# Shaping a nanobody against ribosome-binding factor A

Our target is ribosome-binding factor A from a Chloroflexota bacterium: MARSTRPFTAREAGSVDRMRRVNDLLRDTIAEVVSRELKDPRLELALLSVTEVRASRDLRNATVFISAMTAPDSSPEEQSRVGQEAIDALTRAAPFIHRTIRRRLHMKRIPWPSFELDSRIAGSADIQERIRALSESQPSS

Our starting nanobody is: QLQLVESGGGLVQAGGSMRLSCAASRNFDIGAMGWHRQAPGKQRELVAKILSDLTKYADSVKGRFTISRDNTKNTVYLQMNSLKVEDTAVYYCAALGRDSGDAYWGQGTQVTVSS

This is the structural model for those sequences.
Amino acid sequence: MARSTRPFTAREAGSVDRMRRVNDLLRDTIAEVVSRELKDPRLELALLSVTEVRASRDLRNATVFISAMTAPDSSPEEQSRVGQEAIDALTRAAPFIHRTIRRRLHMKRIPWPSFELDSRIAGSADIQERIRALSESQPSS
Amino acid sequence: QLQLVESGGGLVQAGGSMRLSCAASRNFDIGAMGWHRQAPGKQRELVAKILSDLTKYADSVKGRFTISRDNTKNTVYLQMNSLKVEDTAVYYCAALGRDSGDAYWGQGTQVTVSS
């Protein structure tokens, strides 16, 4: 009878735990940079939260999820506009954010951040659809 | 279920001072908190925010308003000094959950600055 082994399960659990630690470190670092170091007026005067980071396993890219405060009495169009403005400002700041987290972290590679609104917020499916529509209708810079 | 309750608003003469308070109904995860205001016919604007020890202010209130937080009471304050008629607005407390990203708003409190 062949001896039972579990080498793939132990390696897979260790790899998942490592990526979880990387994502948490990136989330905390990016959140600090966004709140403390960015000087874009649209970001300084916005109430934002970095809710999650999902880095690729090769650490080339990371998706950064953002919650942006909107007034409860604002129209769906205004809510979508506020969210898209925050994402646009963060995207323009991506080179600065990447450079800043590189200085702070001792990682082999620092992933390039891509910013998205957090879809876990109530009504977020409608908000994501409206942001997509606004992006298609806005001139590219 | 988190609720935010503002207090401290009212009528004040120009040049006067007022302190607004915002109490959270339960212990709140560390996240960004702030004060917005909405004057008649205008859009709601952020005037001050606080995250941990970091504070930021709109240019229109810098040097006159101070935001602070008492974590032992789950309460944020807005100290408003040298008030101007232009500061007349409904002031709203706001918070974002750190991990959830959920947004919470208070009911608002009226601040009226008379000349």
């Amino acid at each position: 009878m062949a001896r039972s082994t579990r080498p793939f399960t132990a390696r897979e659990a260790g790899s998942v735990d490592r990526m979880r630690r990387v994502n948490d470190l990136l989330r905390d670092t990016i959140a600090e940079v966004v709140s403390r170091e960015l000087k874009d007026p649209r970001l300084e005067l916005a109430l934002l939260s970095v809710t999650e980071v999902r880095a690729s396993r090769d650490l080339r890219n990371a998706t950064v999820f953002i919650s942006a405060m909107t007034a409860p009495d604002s129209s769906p169009e205004e809510q979508s506009r506020v969210g898209q403005e925050a994402i646009d400002a963060l995207t323009r700041a991506a080179p600065f954010i990447h450079r800043t987290i590189r200085r702070r972290l001792h990682m082999k590679r620092i992933p390039w951040p891509s910013f998205e609104l957090d879809s876990r917020i109530a009504g977020s499916a409608d908000i994501q659809e409206r942001i997509r529509a606004l992006s298609e209708s806005q001139p590219s810079s | 279920q988190l609720q935010l309750v503002e207090s401290g608003g009212g009528l004040v003469q120009a040049g006067g001072s007022m302190r607004l308070s915002c109490a959270a109904s339960r212990n709140f995860d560390i996240g960004a908190m702030g004060w917005h205001r909405q004057a008649p016919g205008k859009q709601r604007e952020l005037v001050a925010k606080i995250l941990s020890d970091l504070t930021k202010y709109a240019d229109s209130v810098k040097g006159r308003f101070t935001i602070s937080r008492d974590n032992t009471k789950n309460t944020v304050y807005l100290q408003m000094n040298s008030l101007k008629v232009e500061d007349t607005a409904v002031y709203y407390c706001a918070a974002l959950g750190r991990d959830s990203g959920d947004a919470y708003w208070g009911q608002g409190t009226q601040v009226t600055v008379s000349s």

Let's look at the site. The target's strands offer a hydrophobic patch around L47 and M69, flanked by helices carrying the charged R27, R36 and E44. The nanobody meets this surface with its CDR loops and part of its framework.

Everything we say about binding, structures and outcomes alike, comes from computational prediction rather than measurement. Numbering runs sequentially along each chain, without an antibody scheme. Mutations are always in the nanobody, and each mutant is built on and compared with the best design so far, the reference.

## 1. K49Y, A95Y, G97Q

In CDR2, K49 hydrogen-bonds to the backbone of target L43, E44 and A46 and rests against L47, while A95 and G97 in CDR3 only graze the strands. Replacing all three brings a large predicted loss. No reliable binding mode emerges, perhaps partly because tyrosine cannot reproduce lysine's backbone bonds.

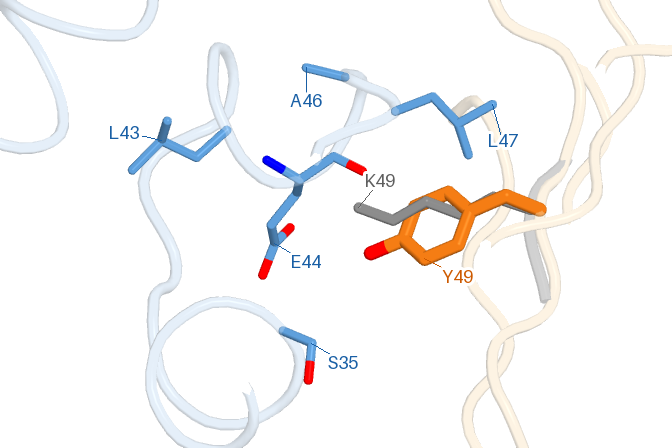
K49Y overlaid on the reference pose, with the old side chain gray, the new one orange, and target residues including L43, E44 and A46 blue. These views use one predicted model apiece and draw its polar contacts as dashes; the text counts only contacts that most of the models share.

## 2. D53G

D53 in CDR2 forms a salt bridge with target R36. Glycine here is predicted to impair binding. It makes no lasting contact, which suggests that the charge pair is useful.

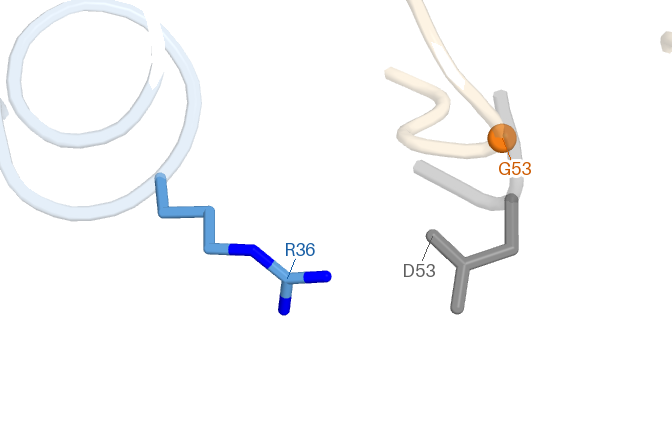
D53G beside target R36.

## 3. A94I, G101N

In CDR3, A94 lies against target M69, and the backbone of G101 hydrogen-bonds to target S67. This pair is predicted to destabilize the complex severely. The nanobody's placement becomes uncertain; either larger side chain could be crowding the strands.

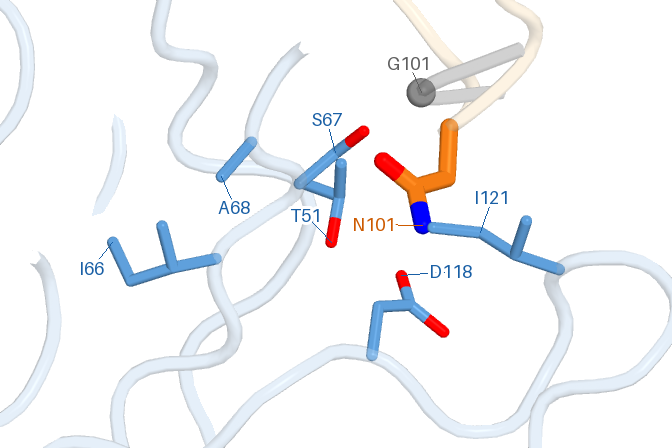
G101N overlaid on the reference pose, near target T51, S67 and I121.

## 4. R98E, G101N

Now the same glycine mutation accompanies a charge reversal at R98, which sits near the like charge of target R27 and bonds through its backbone to target S49. We get a large predicted loss, with no dependable pose. G101N, shared with the previous mutant, is a suspect, but we have not isolated it.

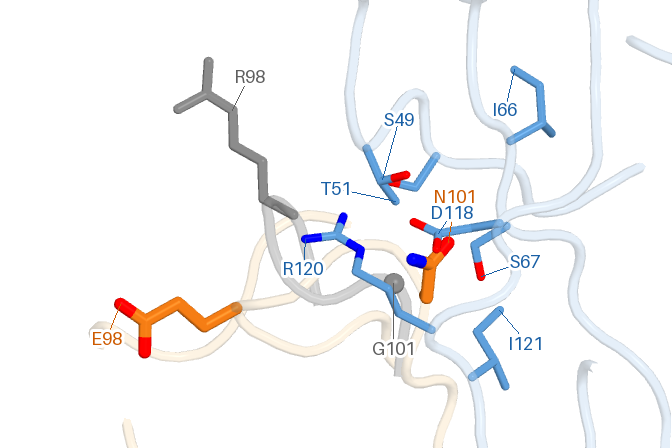
R98E and G101N overlaid on the reference pose, near target S49, S67 and R120.

## 5. G34E, L96F, A103M

G34 in CDR1 brushes target L47. In CDR3, L96 nestles among target L47, L48, S49 and M69, and A103 also meets M69. The mutant is predicted to diminish binding sharply. We have no trustworthy structure, but extra bulk and a charge plausibly suit this hydrophobic patch poorly.

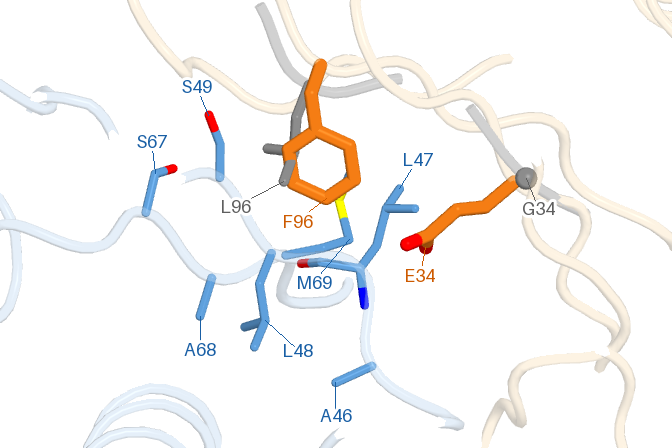
L96F and G34E overlaid on the reference pose, near target L47, S49 and M69.

## 6. L54F, D99S

L54 in CDR2 leans on target S35 and R36, and D99 in CDR3 forms a salt bridge with target R27. Predicted binding stays about level, so we keep the reference. F54 contacts target E32 and R36, S99 only skims the surface, and nanobody D53 also loses its bridge. The contacts don't explain why these losses cost so little.

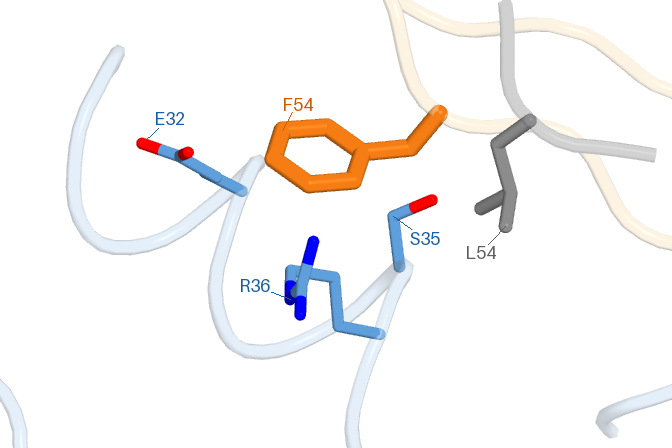
L54F beside target E32, S35 and R36.

## 7. A32N, L54F, L96V

Here L54F, on the target helix, joins mutations at A32 in CDR1 and L96 in CDR3, both of which touch target L47. The predicted loss is large, and the arrangement is unresolved. Since F54 is tolerated in the previous mutant, the polar asparagine or the shorter valine seems the likelier cause.

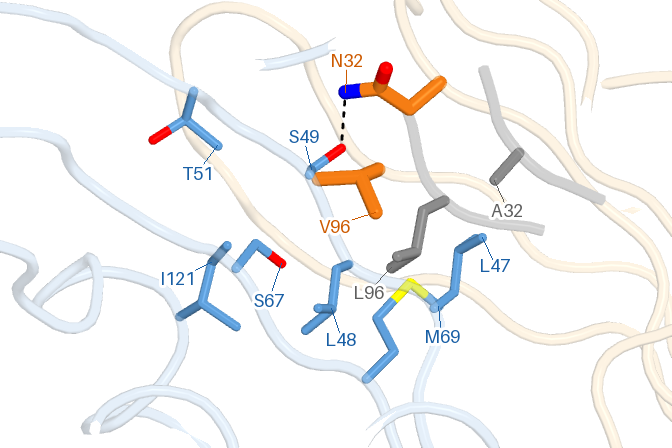
L96V and A32N near target L47, S49 and M69.

## 8. K56D

K56 in CDR2 makes a salt bridge with target E44. Reversing this one charge is predicted to destabilize the complex greatly. No convincing pose remains, probably because a short acid replaces attraction to E44 with repulsion.

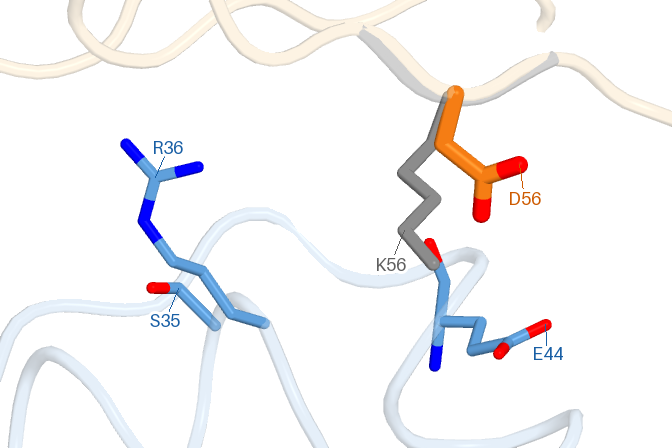
K56D overlaid on the reference pose, near target S35, R36 and E44.

## 9. L54F

Now we change L54 alone, where it meets target S35 and R36. Predicted binding is essentially unchanged, and the reference stays. The ring rests on target R36, while nanobody R98 loses its backbone bond to target S49. An aromatic group apparently adds no net benefit.

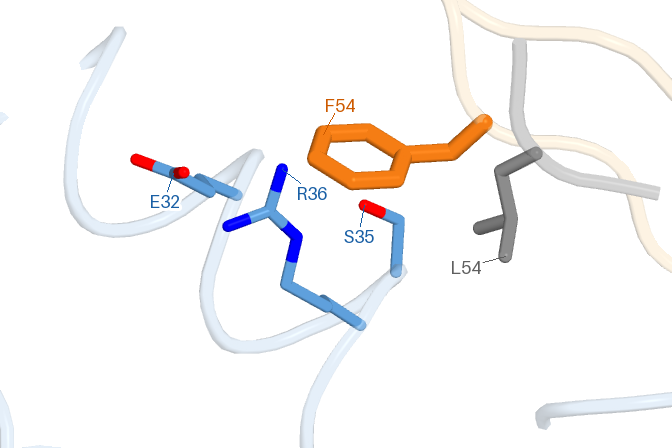
L54F with target E32, S35 and R36.

## 10. K49T, S52K, S100D

We return to K49 and its bonds to the target backbone, along with S52 and S100, which lightly touch target R36 and T51, respectively. These mutations are predicted to impair binding severely. Without a reliable pose we can only infer why: threonine may be too short for those bonds, and K52 may repel target R36.

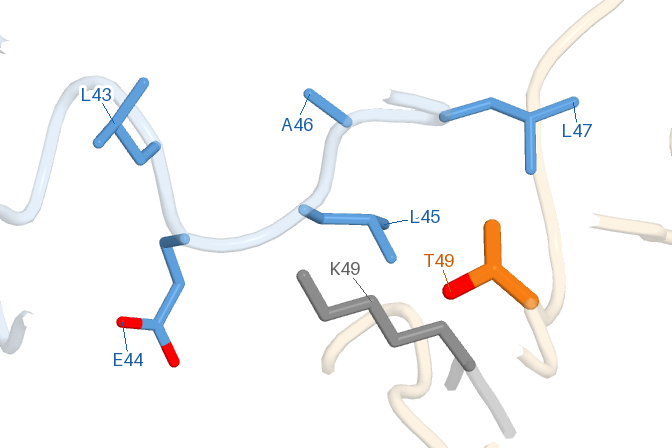
K49T near target L43, E44, A46 and L47.

## 11. S52D, L54I

Both positions face the target helix, S52 grazing R36 and L54 lying against S35 and R36. This time we see a predicted gain, and the mutant becomes the reference.

I54 keeps those contacts and adds target E32. Nanobody K56 now touches target R36 and bonds to its backbone, although nanobody R98 loses its bond to target S49. D52 has no stable partner. The branched isoleucine may fit the helix better, or the acid may favor the nearby arginine; we cannot separate the two.

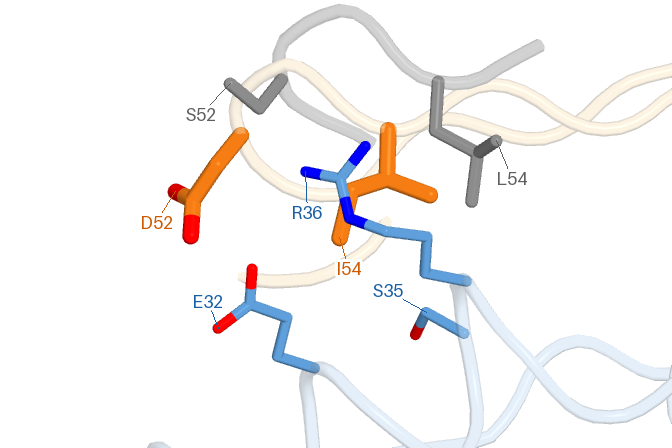
L54I and S52D beside target E32, S35 and R36.

## 12. L96Q, G97Y

L96 occupies the patch around target L47 and M69, and G97 just reaches target S49. Changing both is predicted to diminish binding greatly. The pose becomes uncertain, possibly because glutamine buries a polar group or tyrosine cannot fit where glycine does.

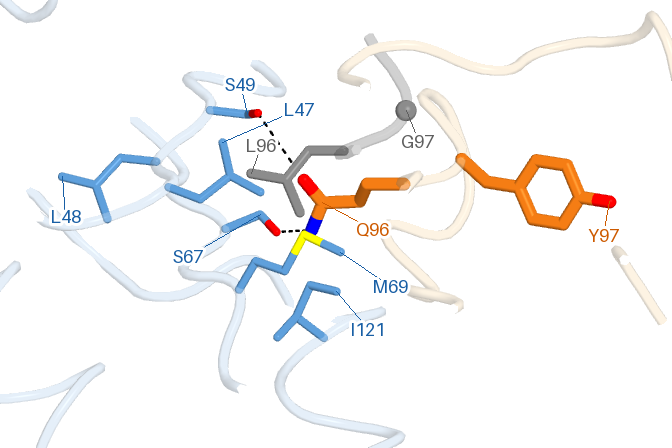
L96Q and G97Y near target L47, S49 and M69.

## 13. A32P

A32 in CDR1 sits against target L47. Proline is predicted to stabilize the complex, and we carry it forward. It keeps that contact and reaches target S49 too. Its compact ring probably fills a little space and may also stiffen the loop.

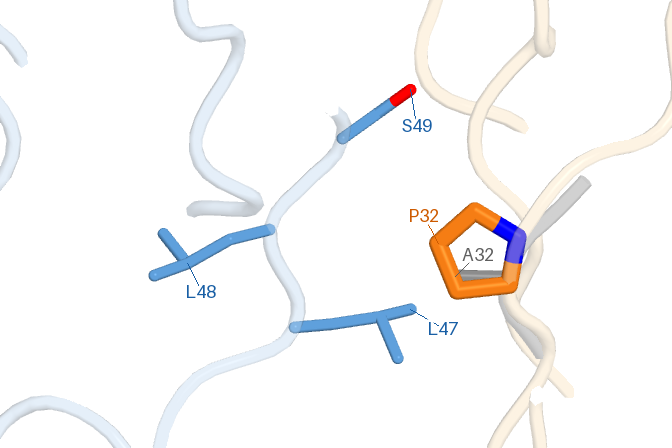
A32P beside target L47, L48 and S49.

## 14. A103P

What about proline at A103, against target M69? There is no clear predicted gain or loss, so the reference stands. P103 keeps that contact, while nanobody R98 regains its bond to target S49 and leaves target R27. Those shifts look favorable, so the contacts don't explain the tie.

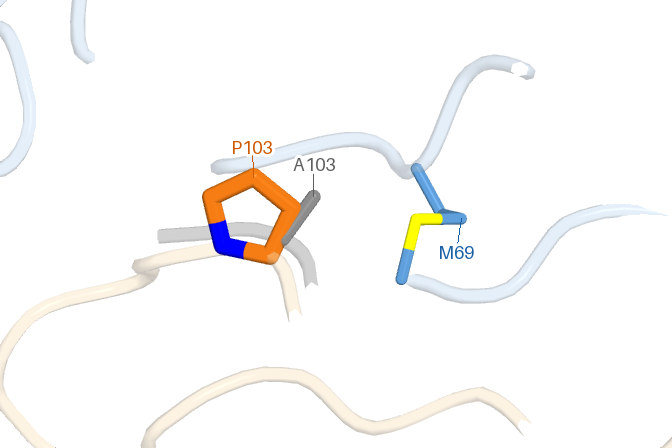
A103P beside target M69.

## 15. P32L, Y104F

P32 contacts target L47 and S49, while Y104 in CDR3 only brushes target M69. The result is a large predicted loss. L32 retains just L47. Nanobody K56 and G97 lose hydrogen bonds to target R36 and S49, respectively, despite some new packing elsewhere. Losing proline's shape is a plausible cause, though Y104F may contribute.

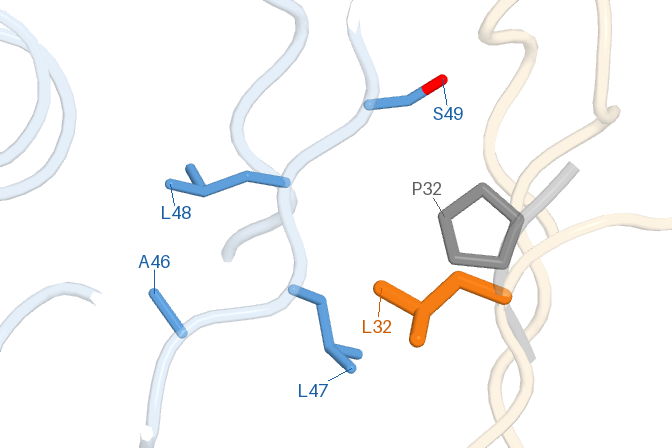
P32L near target A46, L47, L48 and S49.

## 16. A95F, S100T

These CDR3 residues make glancing contacts, A95 with target L47 and M69, and S100 with target T51, D118 and R120. The pair is predicted to impair binding. Both replacements remain peripheral, and nanobody K56 loses its bond to the backbone of target R36. The local contacts offer no clear reason.

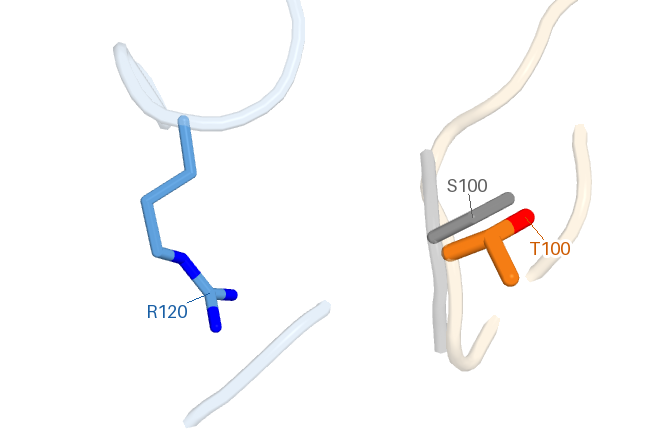
S100T beside target R120.

## 17. L51Q

L51 in CDR2 skims target A31 and S35. With glutamine, predicted binding holds steady, and we leave the mutation behind. Q51 settles against target S35 and nanobody H36 against target L47, while nanobody P32 and K56 lose contacts. These changes may simply cancel.

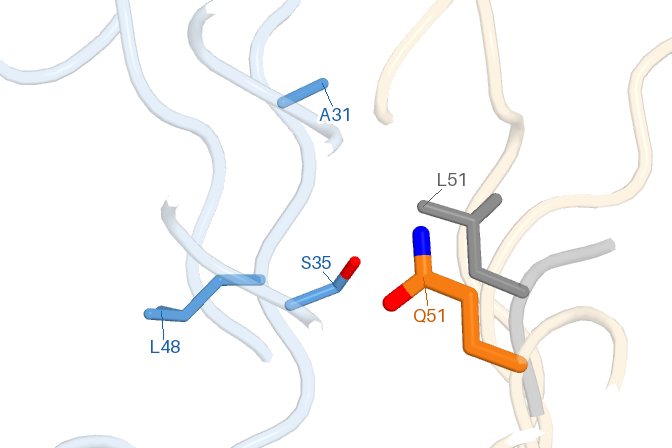
L51Q near target A31, S35 and L48.

## 18. A94L, D99T, A103R

In the reference, A94 grazes target L47 and M69, and A103 rests on M69. D99 pairs with target R27 and makes a backbone hydrogen bond to target R120. Together, the mutations are predicted to boost binding, giving us a new reference.

L94 lies against target M69, A71 and P72. R103 packs along target M69 and Q79, hydrogen-bonding to Q79 and the A68 backbone. Framework H36 gains contacts with target A71 and P72 and a bond to the T70 backbone, which framework W105 gives up. T99 keeps only faint contacts. The broader coverage around target M69 probably outweighs the lost salt bridge, though no single mutation can take the credit.

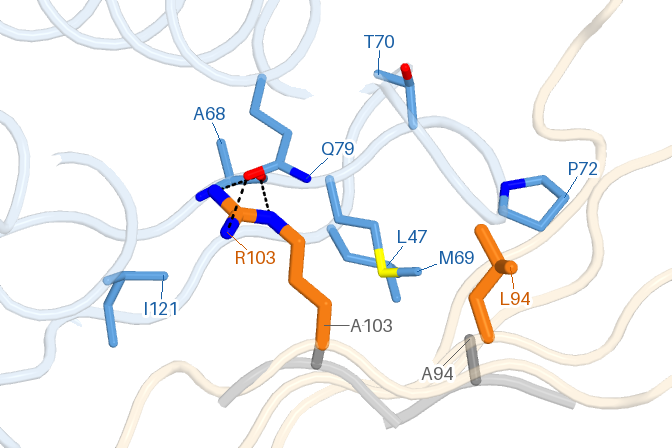
A103R and A94L near target A68, M69, P72 and Q79.

## What this target wants

The best design carries A32P, S52D, L54I, A94L, D99T and A103R, a large predicted gain over the start: QLQLVESGGGLVQAGGSMRLSCAASRNFDIGPMGWHRQAPGKQRELVAKILDDITKYADSVKGRFTISRDNTKNTVYLQMNSLKVEDTAVYYCLALGRTSGDRYWGQGTQVTVSS

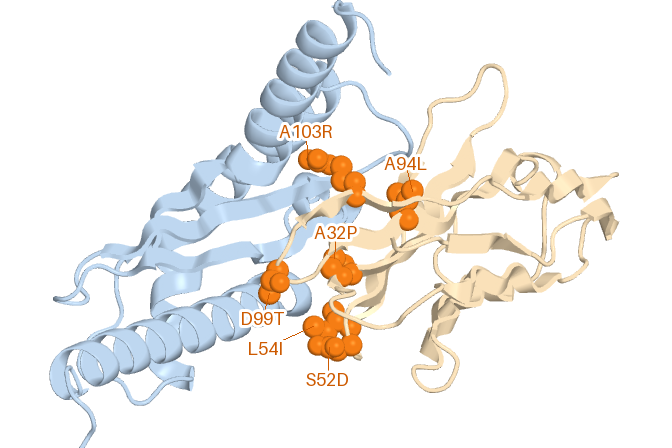
The final complex, with the target pale blue, the nanobody pale orange, and side chains that differ from the start as orange spheres.

So what do the predictions favor? Over target L47 and M69, they favor closely fitting nonpolar side chains: proline at nanobody position 32 and leucine at 96. Toward target P72 and Q79, they favor nanobody L94 and R103, tested only together with T99 and supported by framework H36 and W105.

Along the helices, they favor complementary polar groups: nanobody K49 bonding to the target backbone, D53 paired with target R36, and K56 paired with target E44. Position 54 accepts several hydrophobic residues, with isoleucine alongside D52 faring best, and the salt bridge to target R27 appears dispensable.

Most directly, the predictions argue against an acid at nanobody position 56 or stripping the side chain from 53. Combined mutants also counsel against replacing K49, L96 or P32, and against enlarging A95 or the glycines at 97 and 101, whose backbones bond to the target's strands.